Student: The target is a DUF7662 domain-containing protein from Bacillales: MRGEKYLQLQQFLKSNGSECITLSFGNIEMILGFKLPDSAYKYSAWWSNNIGSHTQAHSWVDAGYKTQSIQLGNQVIFKKDIIR

The starting nanobody, numbered sequentially along its chain, is: QVQLVESGGGLVQPGGSLRLSCAASGIISRILLVGWYRQAPGKQRELVARSMSDGSTIYADSVKGRFTISRDNDKSTVYLQMNSLKPEDTAVYYCNILYQPYGSRTVIESWGQGTQVTVSS

Predicted structure:
């Protein structure tokens, strides 16, 4: 299952024209409508851009973003790969 | 910078309807997400409904089919239409927005002061 659970984050980022956007964990949960799993709070690897091993990565990678910086429990910086 | 003012709360009988309004004032910026939360006495604040700029919406299970979130085209006012109200819906209702000032990487969260909704038999 490639990302239906986190589709709301993908839709949010797709509609965002910003090169770089910082979202708190609370912002992300508000976008999703549910709380992130414990592993998202505990492990920076949960935020890996590798869509082969981290299916949740589809939600930002398929929107044209990658995680640039992770402060666990606080915020995530998403950076657009291609600005066109 | 953005100030939110809720209105439309009040006392209503079970089965009745109310329409809450949330007026945004302040700087013109890109509104990314709008939402309604509620807090009953002794309980934690909970999500009621939220809407994103692409029109997608989420509702709490307890209000699905009864409540509708909407906003006007200029995105300065957010509404919550509440139908078939139940005593369990009694709470202070808060609106919030996530917005991004033009040219900023920062997303800012703003909350209103709340409006009381009371559903009594």

Where do they meet?

Tutor: On the target's helical residues Gln8, Phe12, Asn27, Met30 and Ile31, loop residue Ser18, and the strand from Cys20 to Leu23. All structures and binding outcomes here are computer predictions, not measurements.

Student: In the nanobody's CDR3, Leu98 touches target Asn27 and Met30, and Arg105 lies along target Cys20 and Thr22. Will the target be bound less tightly after L98F/R105S?

Tutor: No, far more tightly, the model predicts, making this the current lead. Phe98 also reaches target Phe12 and Ile31, plausibly filling a hydrophobic patch. Ser105 keeps the backbone pairing with target Thr22 and adds a hydrogen bond. Either substitution could contribute.

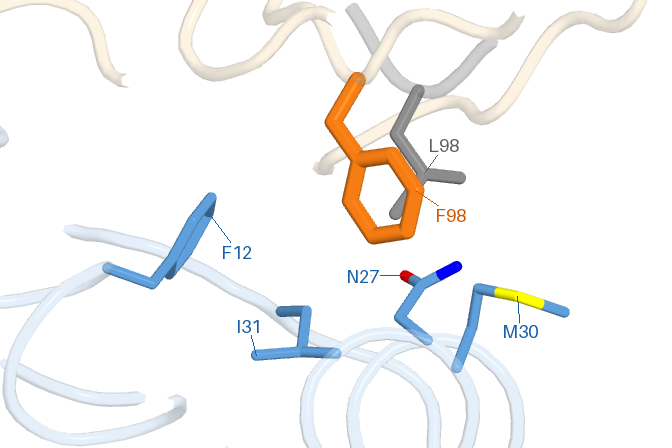
L98F with target Phe12, Asn27, Met30 and Ile31 (old side chain gray, new orange, target blue). In every panel, a dashed line is a polar contact in that particular model; a bond that most other predictions lack is treated as absent in the text.

Student: CDR2's Ser56 has no steady contact, and CDR3's Glu109 hydrogen-bonds to target Asn27. What verdict would you give S56V/E109L?

Tutor: Favourable; predicted binding goes up, and both are kept. Val56 makes no steady contact either, while Leu109 meets target Met30, perhaps a better partner for a nonpolar group.

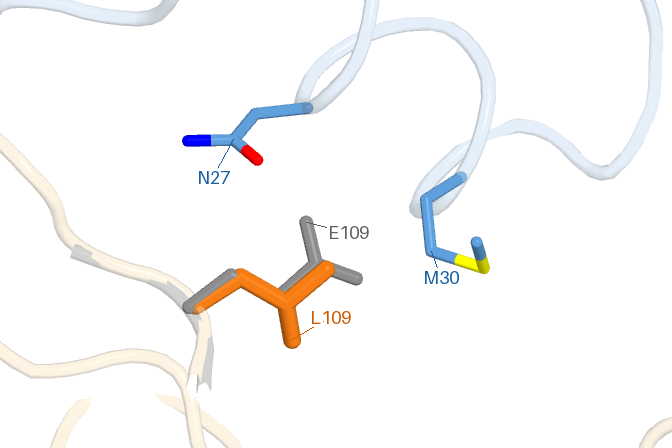
E109L with target Asn27 and Met30.

Student: CDR1's Leu32 touches target Phe12 and Asn16, and CDR2's Asp54 touches target Ser15. Is binding preserved with L32S/D54G?

Tutor: Yes, essentially preserved in the model, so the current lead stands. Ser32 retains only target Phe12 and Gly54 loses contact, though new contacts elsewhere may compensate.

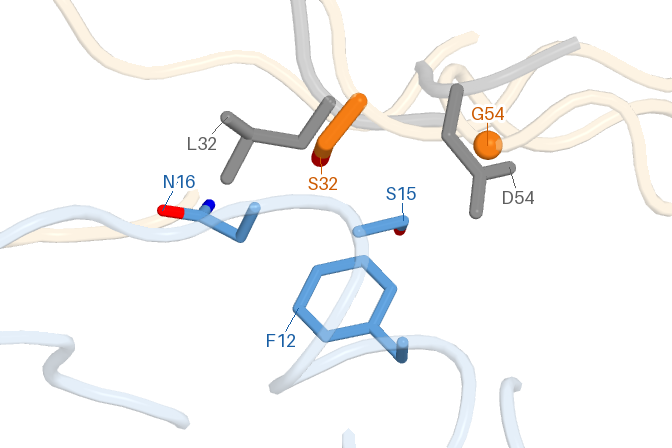
L32S/D54G with target Phe12, Ser15 and Asn16.

Student: CDR2's Ile58 rests against target Gln8. Will I58M loosen binding?

Tutor: No, predicted binding is equally tight, and Ile58 stays. Met58 only grazes target Gln8, suggesting that contact matters little.

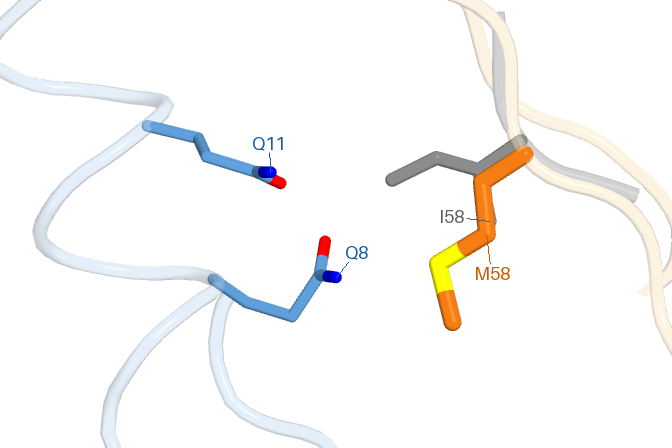
I58M with target Gln8 and Gln11.

Student: CDR2's Met52 now touches target Gln11. Your verdict on M52F?

Tutor: Favourable; computed binding rises, and this becomes the current lead. Phe52 contacts both Gln11 and Phe12 of the target, and nanobody Asp54 and Val56 now engage that Gln11. The broad, rigid ring probably fits this helix face better.

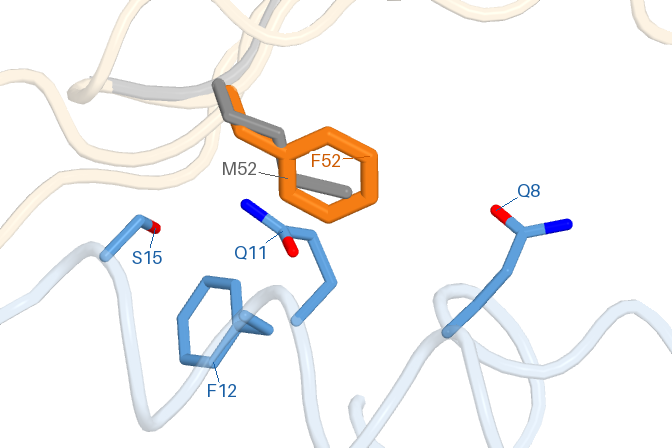
M52F with target Gln8, Gln11, Phe12 and Ser15.

Student: Our Ile58 touches target Gln8, and our Ser105 pairs with target Thr22. Does I58V/S105R preserve binding?

Tutor: No, it's predicted to drop, so neither is kept. Val58 scarcely reaches target Gln8. Arg105 keeps serine's contacts, but nanobody Phe98 loses target Phe12. The contacts don't single out a cause.

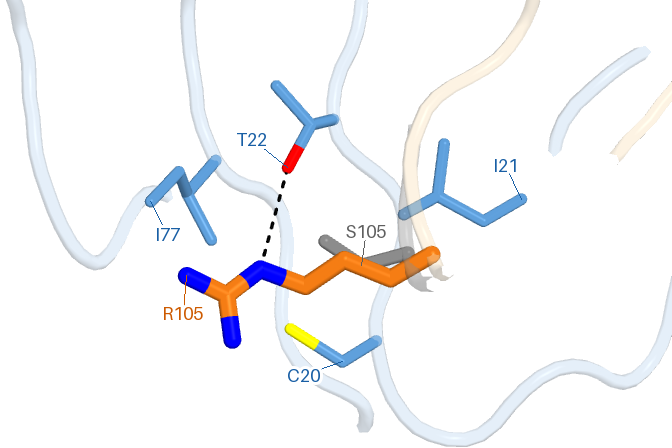
S105R with target Cys20, Ile21, Thr22 and Ile77.

Student: CDR2's Arg50 hydrogen-bonds to target Gln8 and the backbone of target Met30 and Ile31; our Asp54 bonds to target Gln11. Is the target held less tightly after R50L/D54E?

Tutor: Yes, less tightly in the model, and the pair is dropped. Leu50 cannot donate those hydrogen bonds, and Glu54 loses the one to target Gln11. Either loss could be responsible.

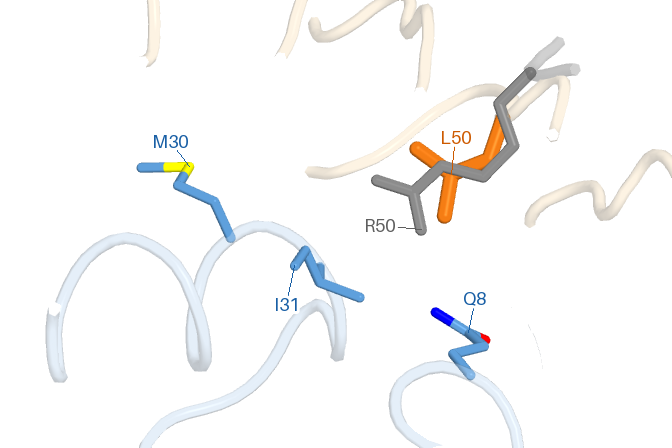
R50L with target Gln8, Met30 and Ile31.

Student: Our Phe52 lies against target Gln11 and Phe12. How would you judge F52Q?

Tutor: Unfavourable; predicted binding goes down, so Phe52 stays. Gln52 gains a hydrogen bond to target Ser15 but loses target Phe12, apparently a poor trade.

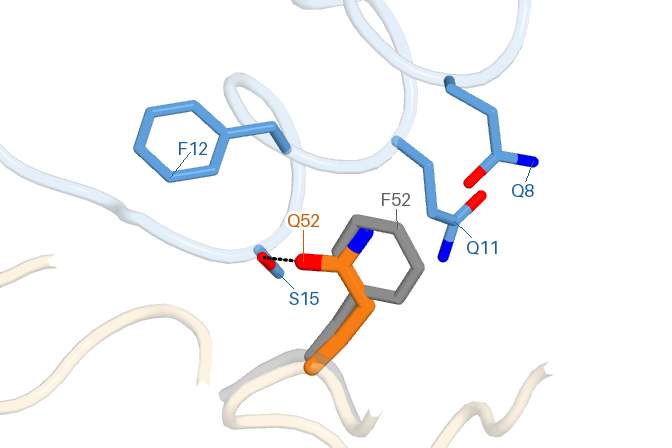
F52Q with target Gln8, Gln11, Phe12 and Ser15.

Student: CDR1's Arg30 hydrogen-bonds to target Ser18. Does binding survive R30E?

Tutor: Yes, it's predicted to be essentially unchanged, and the current lead remains. Glu30 has no steady contact, so that bond seems dispensable.

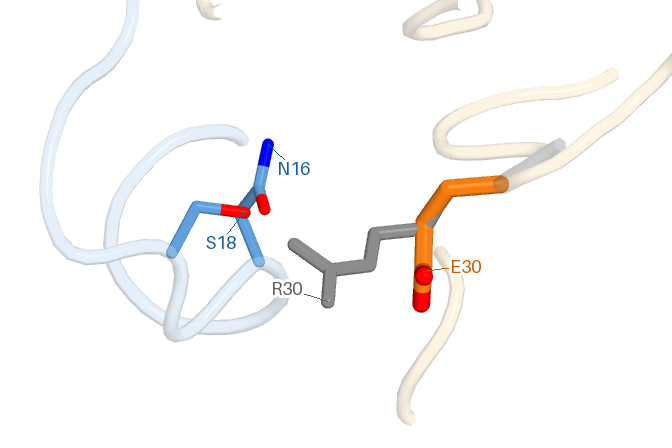
R30E with target Asn16 and Ser18.

Student: CDR3's Gln100 hydrogen-bonds to target Ser18 and Cys20, and Ser105 to target Thr22. Will Q100L/S105T weaken binding?

Tutor: No, modelled binding is equally tight; neither is adopted. Leu100 loses its hydrogen bonds, while Thr105 keeps the backbone pairing but not the extra bond. Those lost bonds may contribute little.

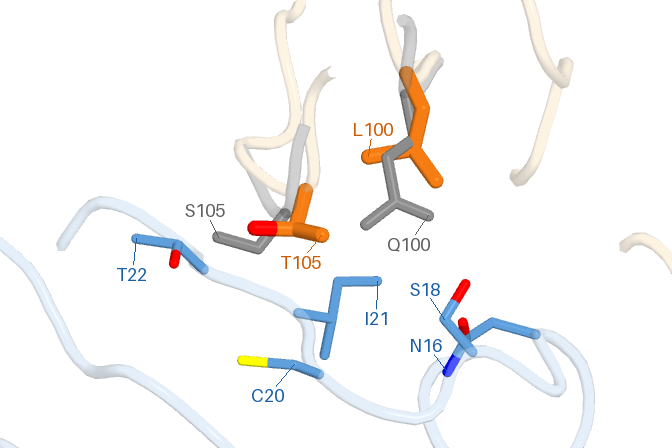
Q100L/S105T with target Asn16, Ser18, Cys20, Ile21 and Thr22.

Student: Our Phe52 covers target Gln11 and Phe12, and neighbouring Ser53 hydrogen-bonds to target Ser15. What about F52I/S53I?

Tutor: Unfavourable; computed binding falls, and both are discarded. Ile52 touches the same residues, but Ile53 barely reaches target Ser15 and nanobody Asp54 loses its contacts. The branched side chains may seat this loop poorly.

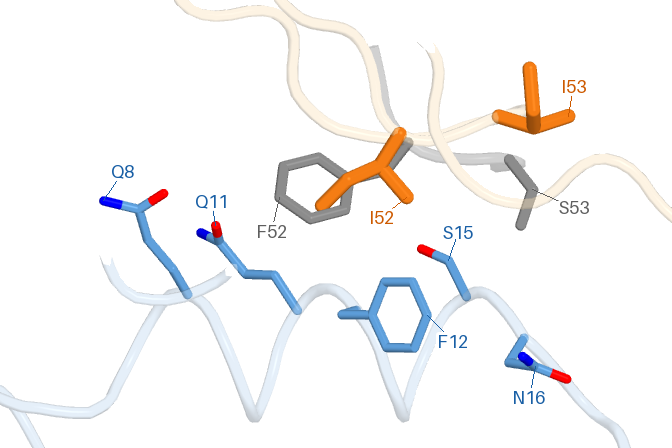
F52I/S53I with target Gln8, Gln11, Phe12, Ser15 and Asn16.

Student: CDR1's Leu33 touches target Phe12, and our Phe98 spans target Phe12, Asn27, Met30 and Ile31. Is binding preserved with L33W/F98L?

Tutor: No, it's sharply reduced in the prediction, so the current lead holds. Leu98 retains only target Phe12. Trp33 reaches target Met30 and Ile31, but apparently cannot replace the lost ring, and may itself crowd the site.

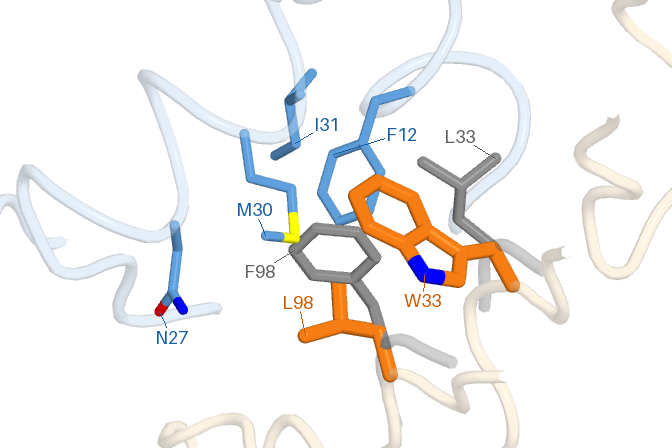
L33W/F98L with target Phe12, Asn27, Met30 and Ile31.

Student: Our Arg30 bonds to target Ser18, and our Phe52 meets target Gln11 and Phe12. Will R30E/F52R loosen the hold?

Tutor: Yes, the predicted hold is much looser, and the pair is dropped. Arg52 hydrogen-bonds to target Gln11 but loses target Phe12. Since R30E alone is neutral, the likely cause is a charged chain replacing the ring.

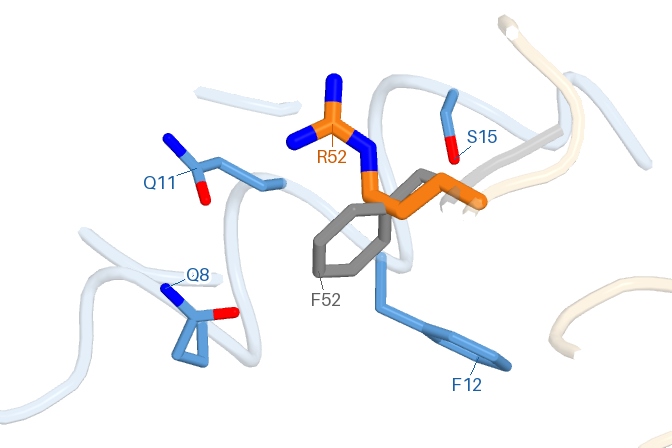
F52R with target Gln8, Gln11, Phe12 and Ser15.

Student: Our Phe52 and Val56 both touch target Gln11, and the ring also meets target Phe12. Your verdict on F52T/V56H?

Tutor: Unfavourable; modelled binding declines, so neither stays. His56 keeps target Gln11, while Thr52 touches only target Ser15. Threonine is probably too small, though histidine may share the blame.

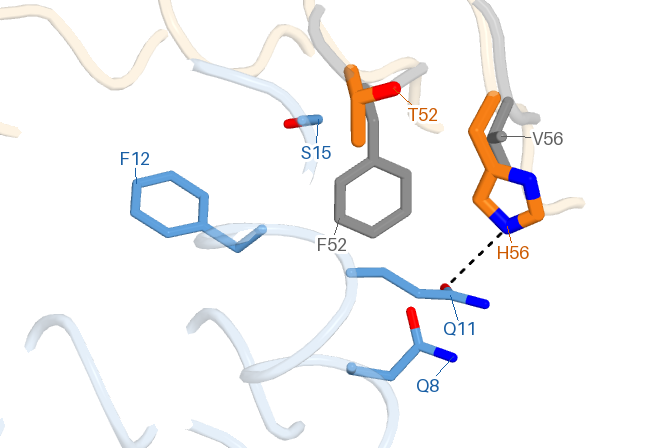
F52T/V56H with target Gln8, Gln11, Phe12 and Ser15.

Student: Our Ser53 hydrogen-bonds to target Ser15. Is binding maintained with S53N?

Tutor: Yes, essentially, by prediction, and the current lead stands. Asn53 rests on target Ser15 and bonds to target Asn16, seemingly an even exchange.

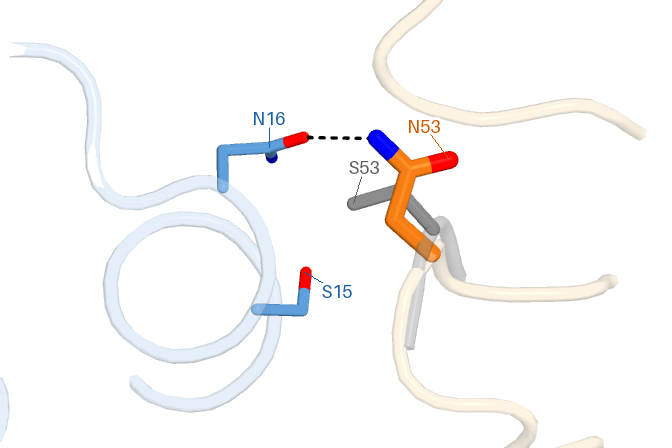
S53N with target Ser15 and Asn16.

Student: Our Phe98 bridges target Phe12, Asn27, Met30 and Ile31, and our Ser105 bonds to target Thr22. Will F98H/S105L weaken binding?

Tutor: Yes, greatly, the model predicts, so neither is kept. His98 loses target Phe12 and Asn27, and Leu105 keeps the backbone pairing without the extra bond. The smaller, more polar ring probably suits this patch badly, though its effect isn't isolated.

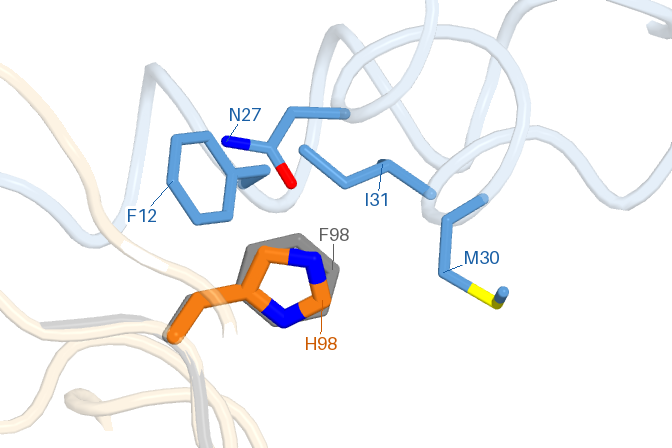
F98H with target Phe12, Asn27, Met30 and Ile31.

Student: Which design is best overall?

Tutor: The lead from the fifth step, M52F/S56V/L98F/R105S/E109L, is predicted to bind far better than the start: QVQLVESGGGLVQPGGSLRLSCAASGIISRILLVGWYRQAPGKQRELVARSFSDGVTIYADSVKGRFTISRDNDKSTVYLQMNSLKPEDTAVYYCNIFYQPYGSSTVILSWGQGTQVTVSS

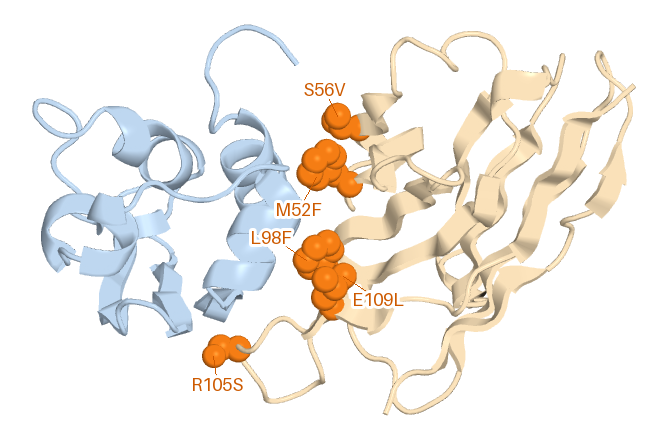
The final complex, target pale blue and nanobody pale orange, with side chains that differ from the start as orange spheres.

Student: So what does this target want from a binder?

Tutor: The predictions favour phenylalanine at nanobody positions 52 and 98, the first against target Gln11 and Phe12, the second across target Phe12, Asn27, Met30 and Ile31. Avoid smaller, polar or charged replacements at both.

With less certainty, since these changed only in pairs, they favour nonpolar Leu109 beside target Met30, Arg50 as a hydrogen-bond donor to the target's helices, and a small residue at nanobody 105 pairing its backbone with target Thr22. Nanobody positions 30, 32 and 100 look more forgiving, and 53 accepts either serine or asparagine. Above all, the predictions favour keeping target Phe12 well covered over trading that packing for a hydrogen bond.